Client: The target is the bacterial sulfurtransferase TusE. The site is mostly helical and sets aromatic rings among acidic and basic side chains, so how does a binder cover those rings without leaving charges unpartnered?

The target sequence: MDTGAGQDGATPQLGRHLRLLAGKEIAFDSEDFFWEFDDWSEAAVRELAKEAGLETMTEDHWKVIHFLRDFYAYNGRAPLNNKLKKGTGLSLLELEGLFPGGLKFGARRLAGLPNPKSCG

The starting minibinder, 63 residues long: SRARRRYRRRLKRLLKPAKKEKKKMKKAGKSKEEFLEYLKKNYGEHSAFFIFTFLFDGDDDDQ

A model of the two together, with the target as the first chain:
Amino acid sequence: MDTGAGQDGATPQLGRHLRLLAGKEIAFDSEDFFWEFDDWSEAAVRELAKEAGLETMTEDHWKVIHFLRDFYAYNGRAPLNNKLKKGTGLSLLELEGLFPGGLKFGARRLAGLPNPKSCG
Amino acid sequence: SRARRRYRRRLKRLLKPAKKEKKKMKKAGKSKEEFLEYLKKNYGEHSAFFIFTFLFDGDDDDQ
């Protein structure tokens, strides 16, 4: 339904699309960032990670992802690298190497944080 | 957003009892590492690292 997002005078949200992950239809933007913060689940993330070449999510992967989500939810912004290192106990080299696409487009996307390019 | 604010409120509800337990364990001579393990067991690994970092980030005099 094209108008489910708003009234006739509302600007439609372009680039939004649905993907079936973990048995649920989940909305994403054109770069495959989660459209809704609450549509996130570990099951969906495991499937996304496999698509990116990350066959197995380790304890370190989940530690980083959950810290990102908690920090963003609490503060309204992503943590800077130093805070992420402190919160996870991992070096920057370890953090960047854990995720295909690095921290900005790998870890942030899997964590369901807003697309860094979404500010228009 | 509403989703983020609801998530944030949940985190705040976890922080209050966690701060109380931090004080209790410090009195009992427990280490920061033992407190982190307490957080993992009682609040899940999802929030344990954030709670731990939040409670110790501005409170370095706990040594």
């Amino acid at each position: 339904m094209d108008t489910g997002a708003g009234q006739d005078g509302a600007t439609p949200q372009l680039g939004r699309h649905l993907r079936l992950l973990a048995g649920k239809e989940i909305a994403f933007d054109s770069e495959d960032f989660f459209w809704e913060f609450d549509d996130w689940s570990e099951a969906a993330v495991r499937e996304l990670a496999k698509e990116a070449g990350l066959e197995t999510m380790t304890e370190d992967h989940w530690k980083v992802i959950h810290f990102l989500r908690d920090f963003y939810a609490y503060n309204g912004r992503a943590p800077l690298n130093n805070k992420l290192k402190k919160g996870t106990g991992l070096s920057l080299l370890e953090l960047e190497g854990l995720f295909p696409g690095g921290l900005k487009f790998g870890a942030r996307r899997l964590a369901g944080l807003p697309n860094p390019k979404s500010c228009g | 957003s509403r989703a983020r604010r609801r998530y944030r409120r949940r985190l705040k509800r976890l922080l209050k009892p966690a701060k109380k337990e931090k004080k209790k364990m410090k009195k009992a001579g427990k280490s920061k590492e033992e407190f982190l393990e307490y957080l993992k067991k009682n609040y899940g690994e999802h929030s344990a690292f954030f709670i731990f970092t939040f409670l110790f980030d501005g409170d370095d005099d706990d040594q």

Consultant: It begins with two helices against the site. Binder helix 1 runs past target F37, D70, A73 and Y74, while helix 3 meets target K63, F67, D70, F71 and Y74. All structures and binding effects here are computed by a model, not measured.

Client: What comes of changing the binder by A to I at position 3, Y to R at position 7 and E to K at position 45?

Consultant: That design scores below the start and cannot be placed reliably. Binder A3 originally touches target F37 and D38, and binder Y7 lies against F37 and A73 while hydrogen bonding to D70. Disturbing these may outweigh any relief of repulsion between binder E45 and target E59, but the effects cannot be separated.

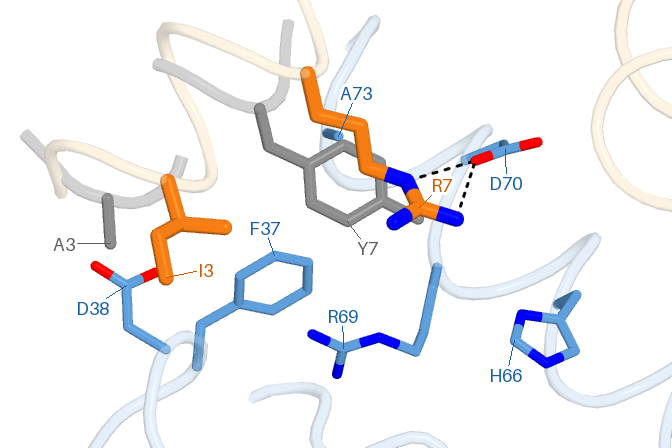
Y to R at position 7 and A to I at position 3, with old side chains gray, new ones orange, and target residues including F37, D38 and D70 blue. Throughout, dashed lines are the polar contacts of just the one model drawn; the text counts only contacts that most of the models share.

Client: How about I to L at position 51?

Consultant: Predicted affinity falls sharply. Binder I51, in helix 3, has no consistent target contact, and the variant's placement is uncertain, so contacts do not explain the loss.

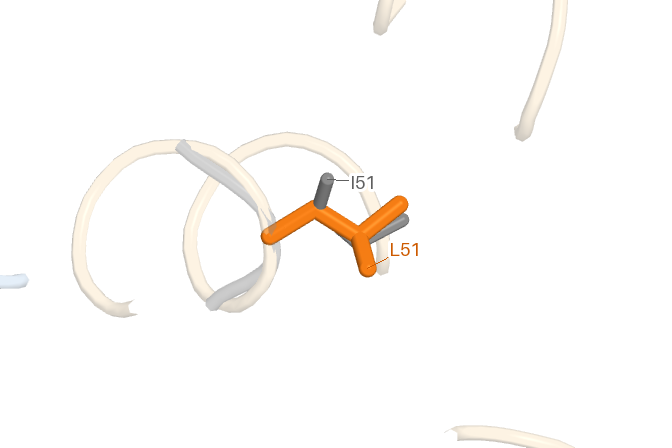
I to L at position 51, with no target residue close enough to draw.

Client: And S to P at position 47?

Consultant: It is predicted to diminish binding. Binder S47 only grazes target D70, whereas proline rests against target H66. The binder shifts, gaining some helix 3 contacts but parting its H46 from target H66 and its F49 from target K63, apparently a poor trade.

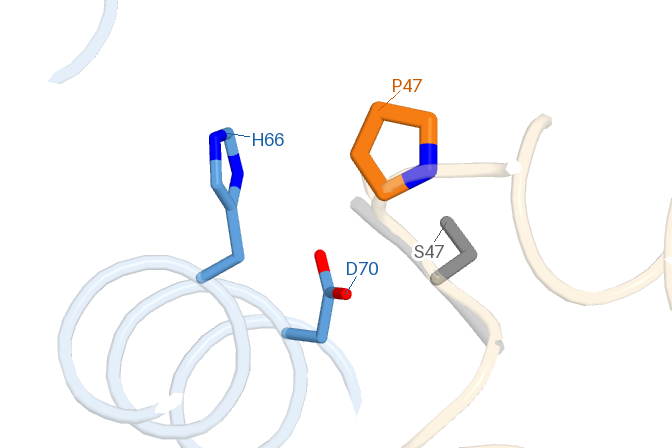
S to P at position 47, with target H66 and D70.

Client: What does F to L at position 50 do?

Consultant: It is predicted to destabilize the complex greatly. Binder F50 sits among target F67, D70, F71 and Y74. Leucine keeps the hydrophobic character but lacks the broad, flat ring that probably suits those aromatic neighbours, and no dependable binding arrangement emerges.

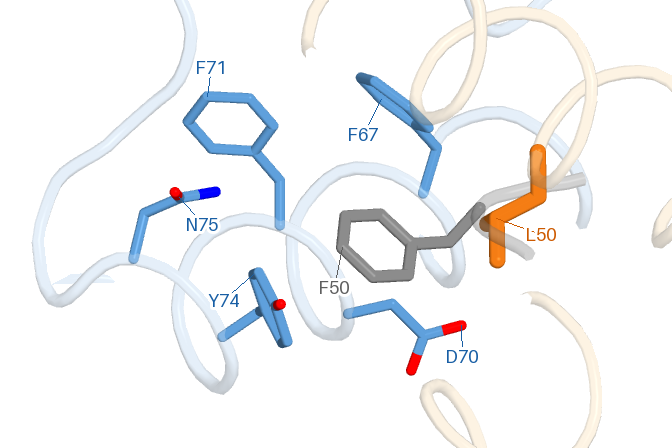
F to L at position 50, with target F67, D70, F71 and Y74.

Client: Suppose that substitution comes with L to F at position 11 and L to Y at position 15?

Consultant: The design scores far below the start, with uncertain geometry. Binder L11 and L15 both touch target Y74 from helix 1. Adding rings there evidently does not make up for removing the one at position 50.

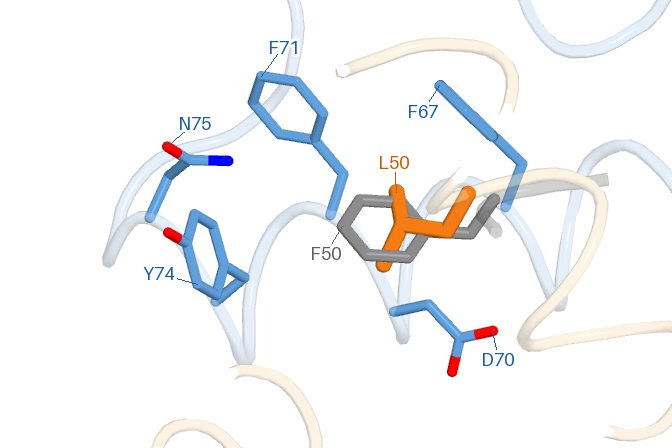
F to L at position 50 within the triple substitution, with target F67, F71 and Y74.

Client: And L to F at position 11 alone?

Consultant: That is predicted to be very damaging. Binder L11 fits against target D70 and Y74. A larger, rigid ring may crowd that space, though there is no trustworthy model of the variant complex to confirm it.

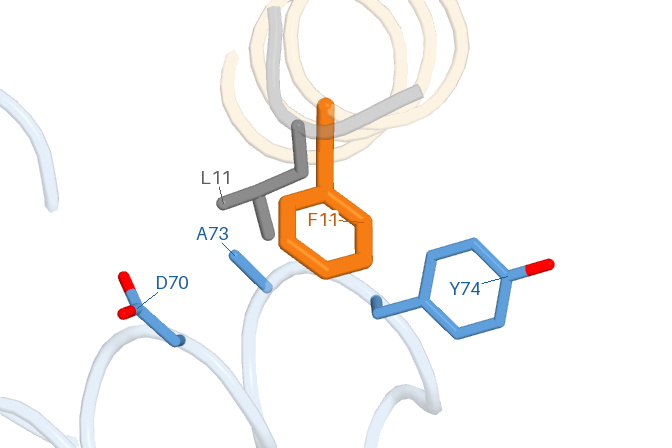
L to F at position 11, with target D70, A73 and Y74.

Client: What about F to Y at position 50?

Consultant: Predicted affinity falls steeply, and the binder finds no clear seat. Tyrosine adds only a hydroxyl to the ring lodged by target F67, F71 and Y74, suggesting that this spot lacks either the room or a partner for it.

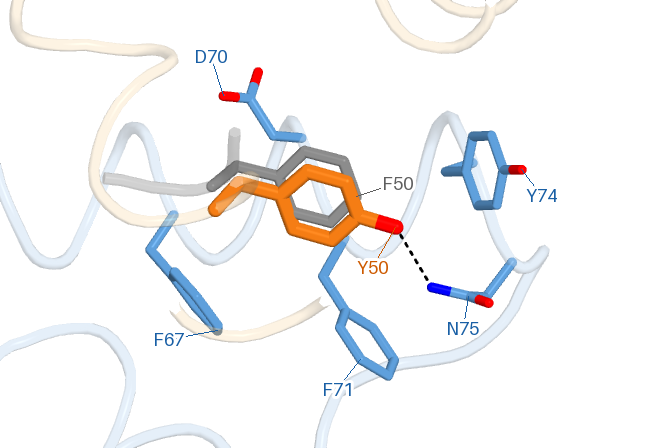
F to Y at position 50, with target F67, D70, F71 and Y74.

Client: How do A to L at position 3, R to V at position 4 and F to D at position 54 fare together?

Consultant: They score far below the start, leaving the placement unresolved. Binder R4 originally reaches along target Y72, A73 and G76 and hydrogen bonds to the A73 backbone, which a valine side chain cannot do. Added bulk near target F37, or a charge replacing the ring beside target Y74, could also contribute.

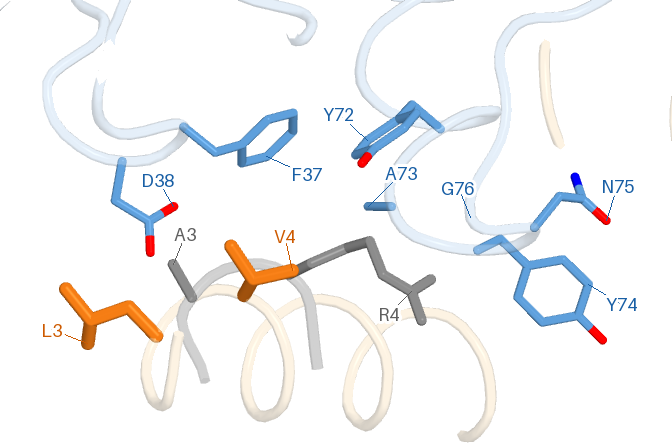
R to V at position 4 and A to L at position 3, with target F37, D38, Y72 and A73.

Client: What happens with F to G at position 54?

Consultant: It is predicted to boost binding greatly, and this becomes the working design. Glycine gives up the ring's contact with target Y74, and the binder resettles. Its E45 moves from the like-charged target E59 to target H66, its H46 hydrogen bonds to target D70, and its F49 leaves target K63 for the aromatic patch. The gain probably comes from this rearrangement, since glycine makes no lasting contact itself.

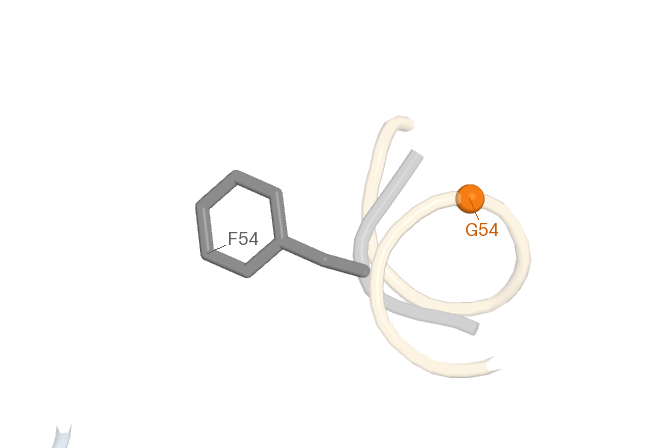
F to G at position 54, with the old binder laid onto the new pose and no target residue close enough to draw.

Client: From there, what of S to H at position 47?

Consultant: It scores far below the working design. Serine has no regular partner, whereas histidine hydrogen bonds to target D70. However, binder H46 loses its own bond to D70 and turns to target H66, and binder E45 returns toward target E59. The new bond seems to displace a more favorable arrangement.

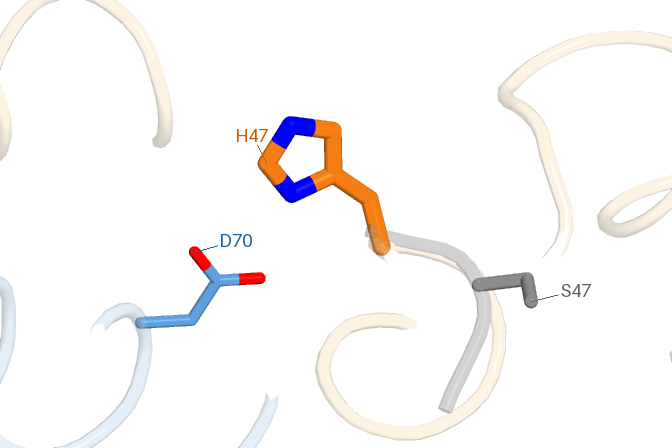
S to H at position 47, with target D70.

Client: And K to R at position 22, F to P at position 49 and L to A at position 55?

Consultant: The set is predicted to diminish binding severely. Binder positions 22 and 55 make no persistent target contact before or after. Binder F49, though, lies against target F67, D70, F71 and Y74, while proline meets only K63 as the binder shifts. Losing that ring is a plausible cause.

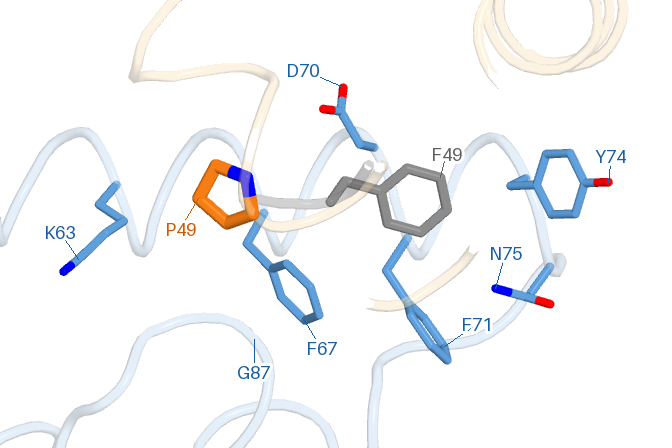
F to P at position 49 within the triple substitution, with target K63, F67, F71 and Y74.

Client: What about F to Y at position 49, F to W at position 52 and L to I at position 55?

Consultant: Predicted affinity falls a long way, with no reliable placement. In the working design, binder F49 occupies the aromatic patch, and binder F52 touches target F67, F71, K83, K86 and G87. Larger, more polar rings may fit poorly, though no single substitution can be blamed.

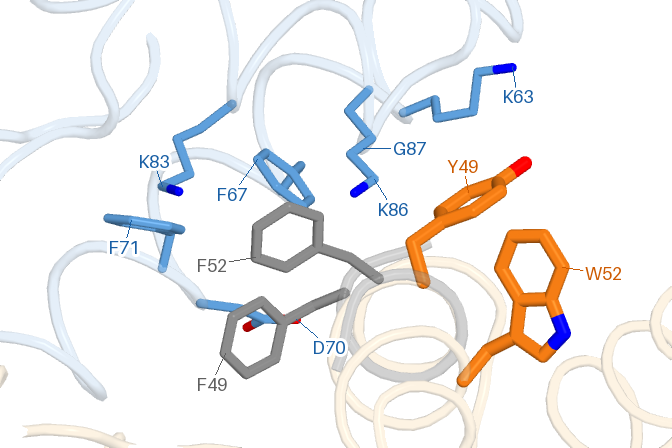
F to Y at position 49 and F to W at position 52, laid onto the earlier design's pose, with target F67, F71, K83 and K86.

Client: What does F to P at position 49 do by itself?

Consultant: It is predicted to be highly damaging. Proline again exchanges the aromatic patch for target K63, and binder H46 loses its bond to target D70. Binder F50 picks up target F67, apparently too little to compensate. This substitution thus suffices for a large loss here.

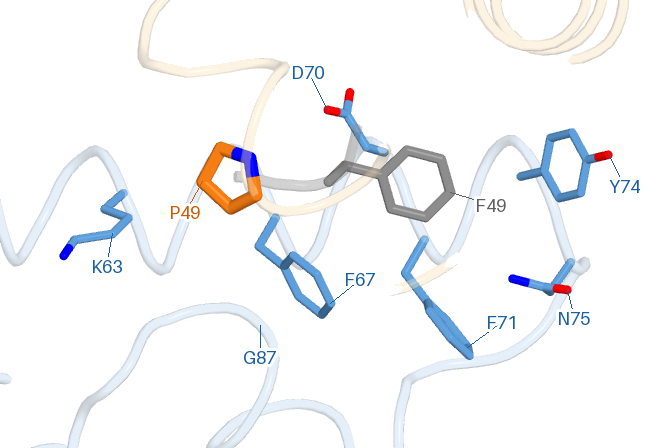
F to P at position 49, with target K63, F67, F71 and Y74.

Client: And E to A at position 33?

Consultant: It is predicted to be tolerated, scoring about level with the working design, which stays unchanged. Neither side chain engages the target from this position in binder helix 2.

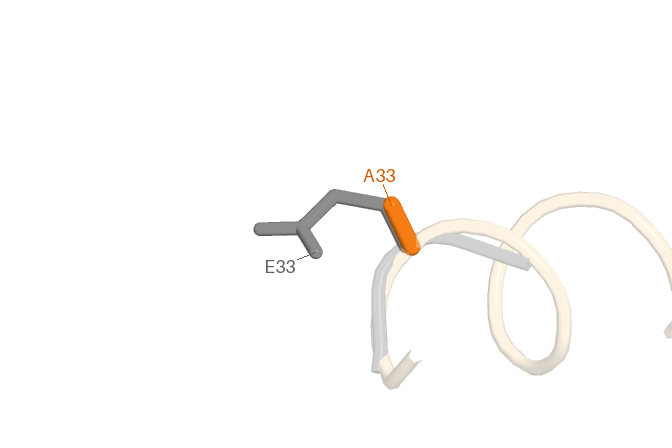
E to A at position 33, with no target residue close enough to draw.

Client: How about Y to R at position 7 with F to Y at positions 52 and 56?

Consultant: They are predicted to destabilize the complex greatly, and its geometry becomes uncertain. Arginine removes the binder ring that spans target F37, D70 and A73, while position 52 gains a hydroxyl where it had met target F67 and F71. Either could matter; binder F56 has no steady partner to lose.

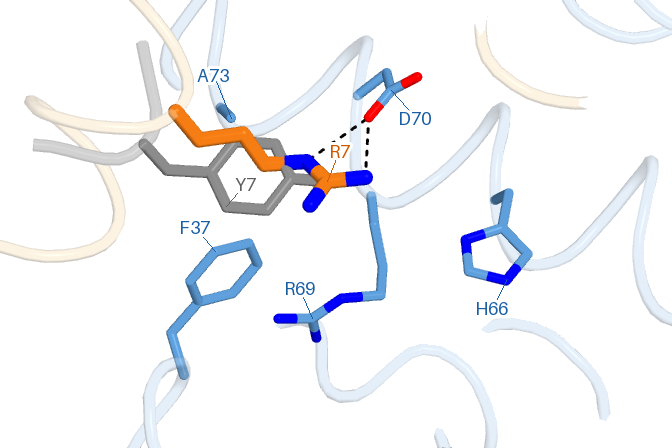
Y to R at position 7, with target F37, D70 and A73.

Client: What follows from S to H at position 47, F to P at position 49 and G to E at position 54?

Consultant: Predicted affinity rises, and all three carry forward into the working design. Binder H47 hydrogen bonds to target D70, binder H46 bonds to target H66, and binder E54 rests against target Y74, which glycine did not. Binder P49 meets target K63, with binder F50 in the aromatic patch, although binder E45 is again near target E59. Histidine and proline each score far lower alone, so the substitutions appear to depend on one another, perhaps by favoring the same seating of helix 3.

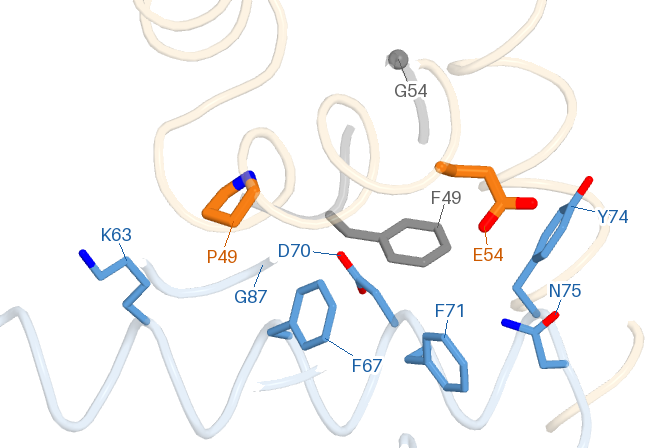
F to P at position 49 and G to E at position 54, with target K63, F67, F71 and Y74.

Client: In this setting, what does F to L at position 50 do?

Consultant: It scores far below the working design. Leucine still touches target F67, D70, F71 and Y74, but presumably fills the space less well. Binder R8 also loses its hydrogen bond to the target Y74 backbone, and a new one from binder E54 to target N75 does not appear to compensate.

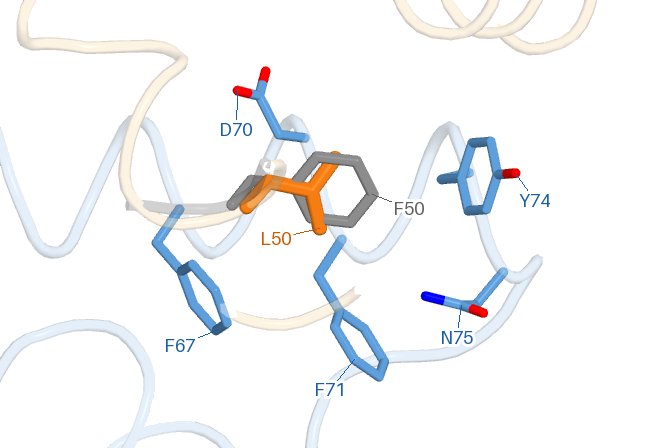
F to L at position 50, with target F67, F71, Y74 and N75.

Client: And H to F at position 47?

Consultant: It is predicted to diminish binding sharply. Phenylalanine touches target D70 but cannot hydrogen bond as histidine does, so it probably covers a charge without satisfying it. Binder P49 also loses contact with target K63.

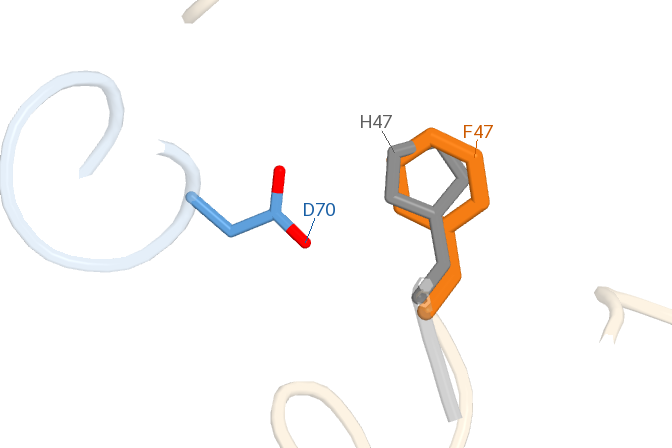
H to F at position 47, with target D70.

Client: Which design comes out best overall?

Consultant: The one carrying H47, P49 and E54, which scores far above the start and has a confidently predicted interface.

Its sequence: SRARRRYRRRLKRLLKPAKKEKKKMKKAGKSKEEFLEYLKKNYGEHHAPFIFTELFDGDDDDQ

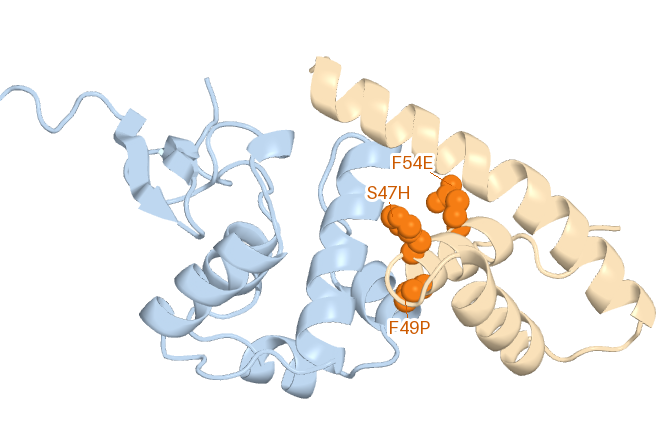
The whole final complex, with the target pale blue, the binder pale orange and side chains that differ from the start as orange spheres.

Client: So what does this target want from a binder?

Consultant: The predictions favor a phenylalanine against target F67, F71 and Y74, supplied here by binder F50, and hydrogen bond donors for target D70, supplied by binder Y7 and H47. In helix 1, the best design keeps leucines at 11 and 15 beside target Y74, and arginines at 4 and 8 bonding to the target backbone. Around the edge, binder H46 bonds to target H66, binder T53 touches target F67, and binder D57 forms a salt bridge with target K83.

The predictions disfavor leucine or tyrosine at binder position 50, phenylalanine at 11 or 47, and leucine at 51. They favor H47, P49 and E54 as a set, so substitutions along helix 3 are best judged together with their neighbours.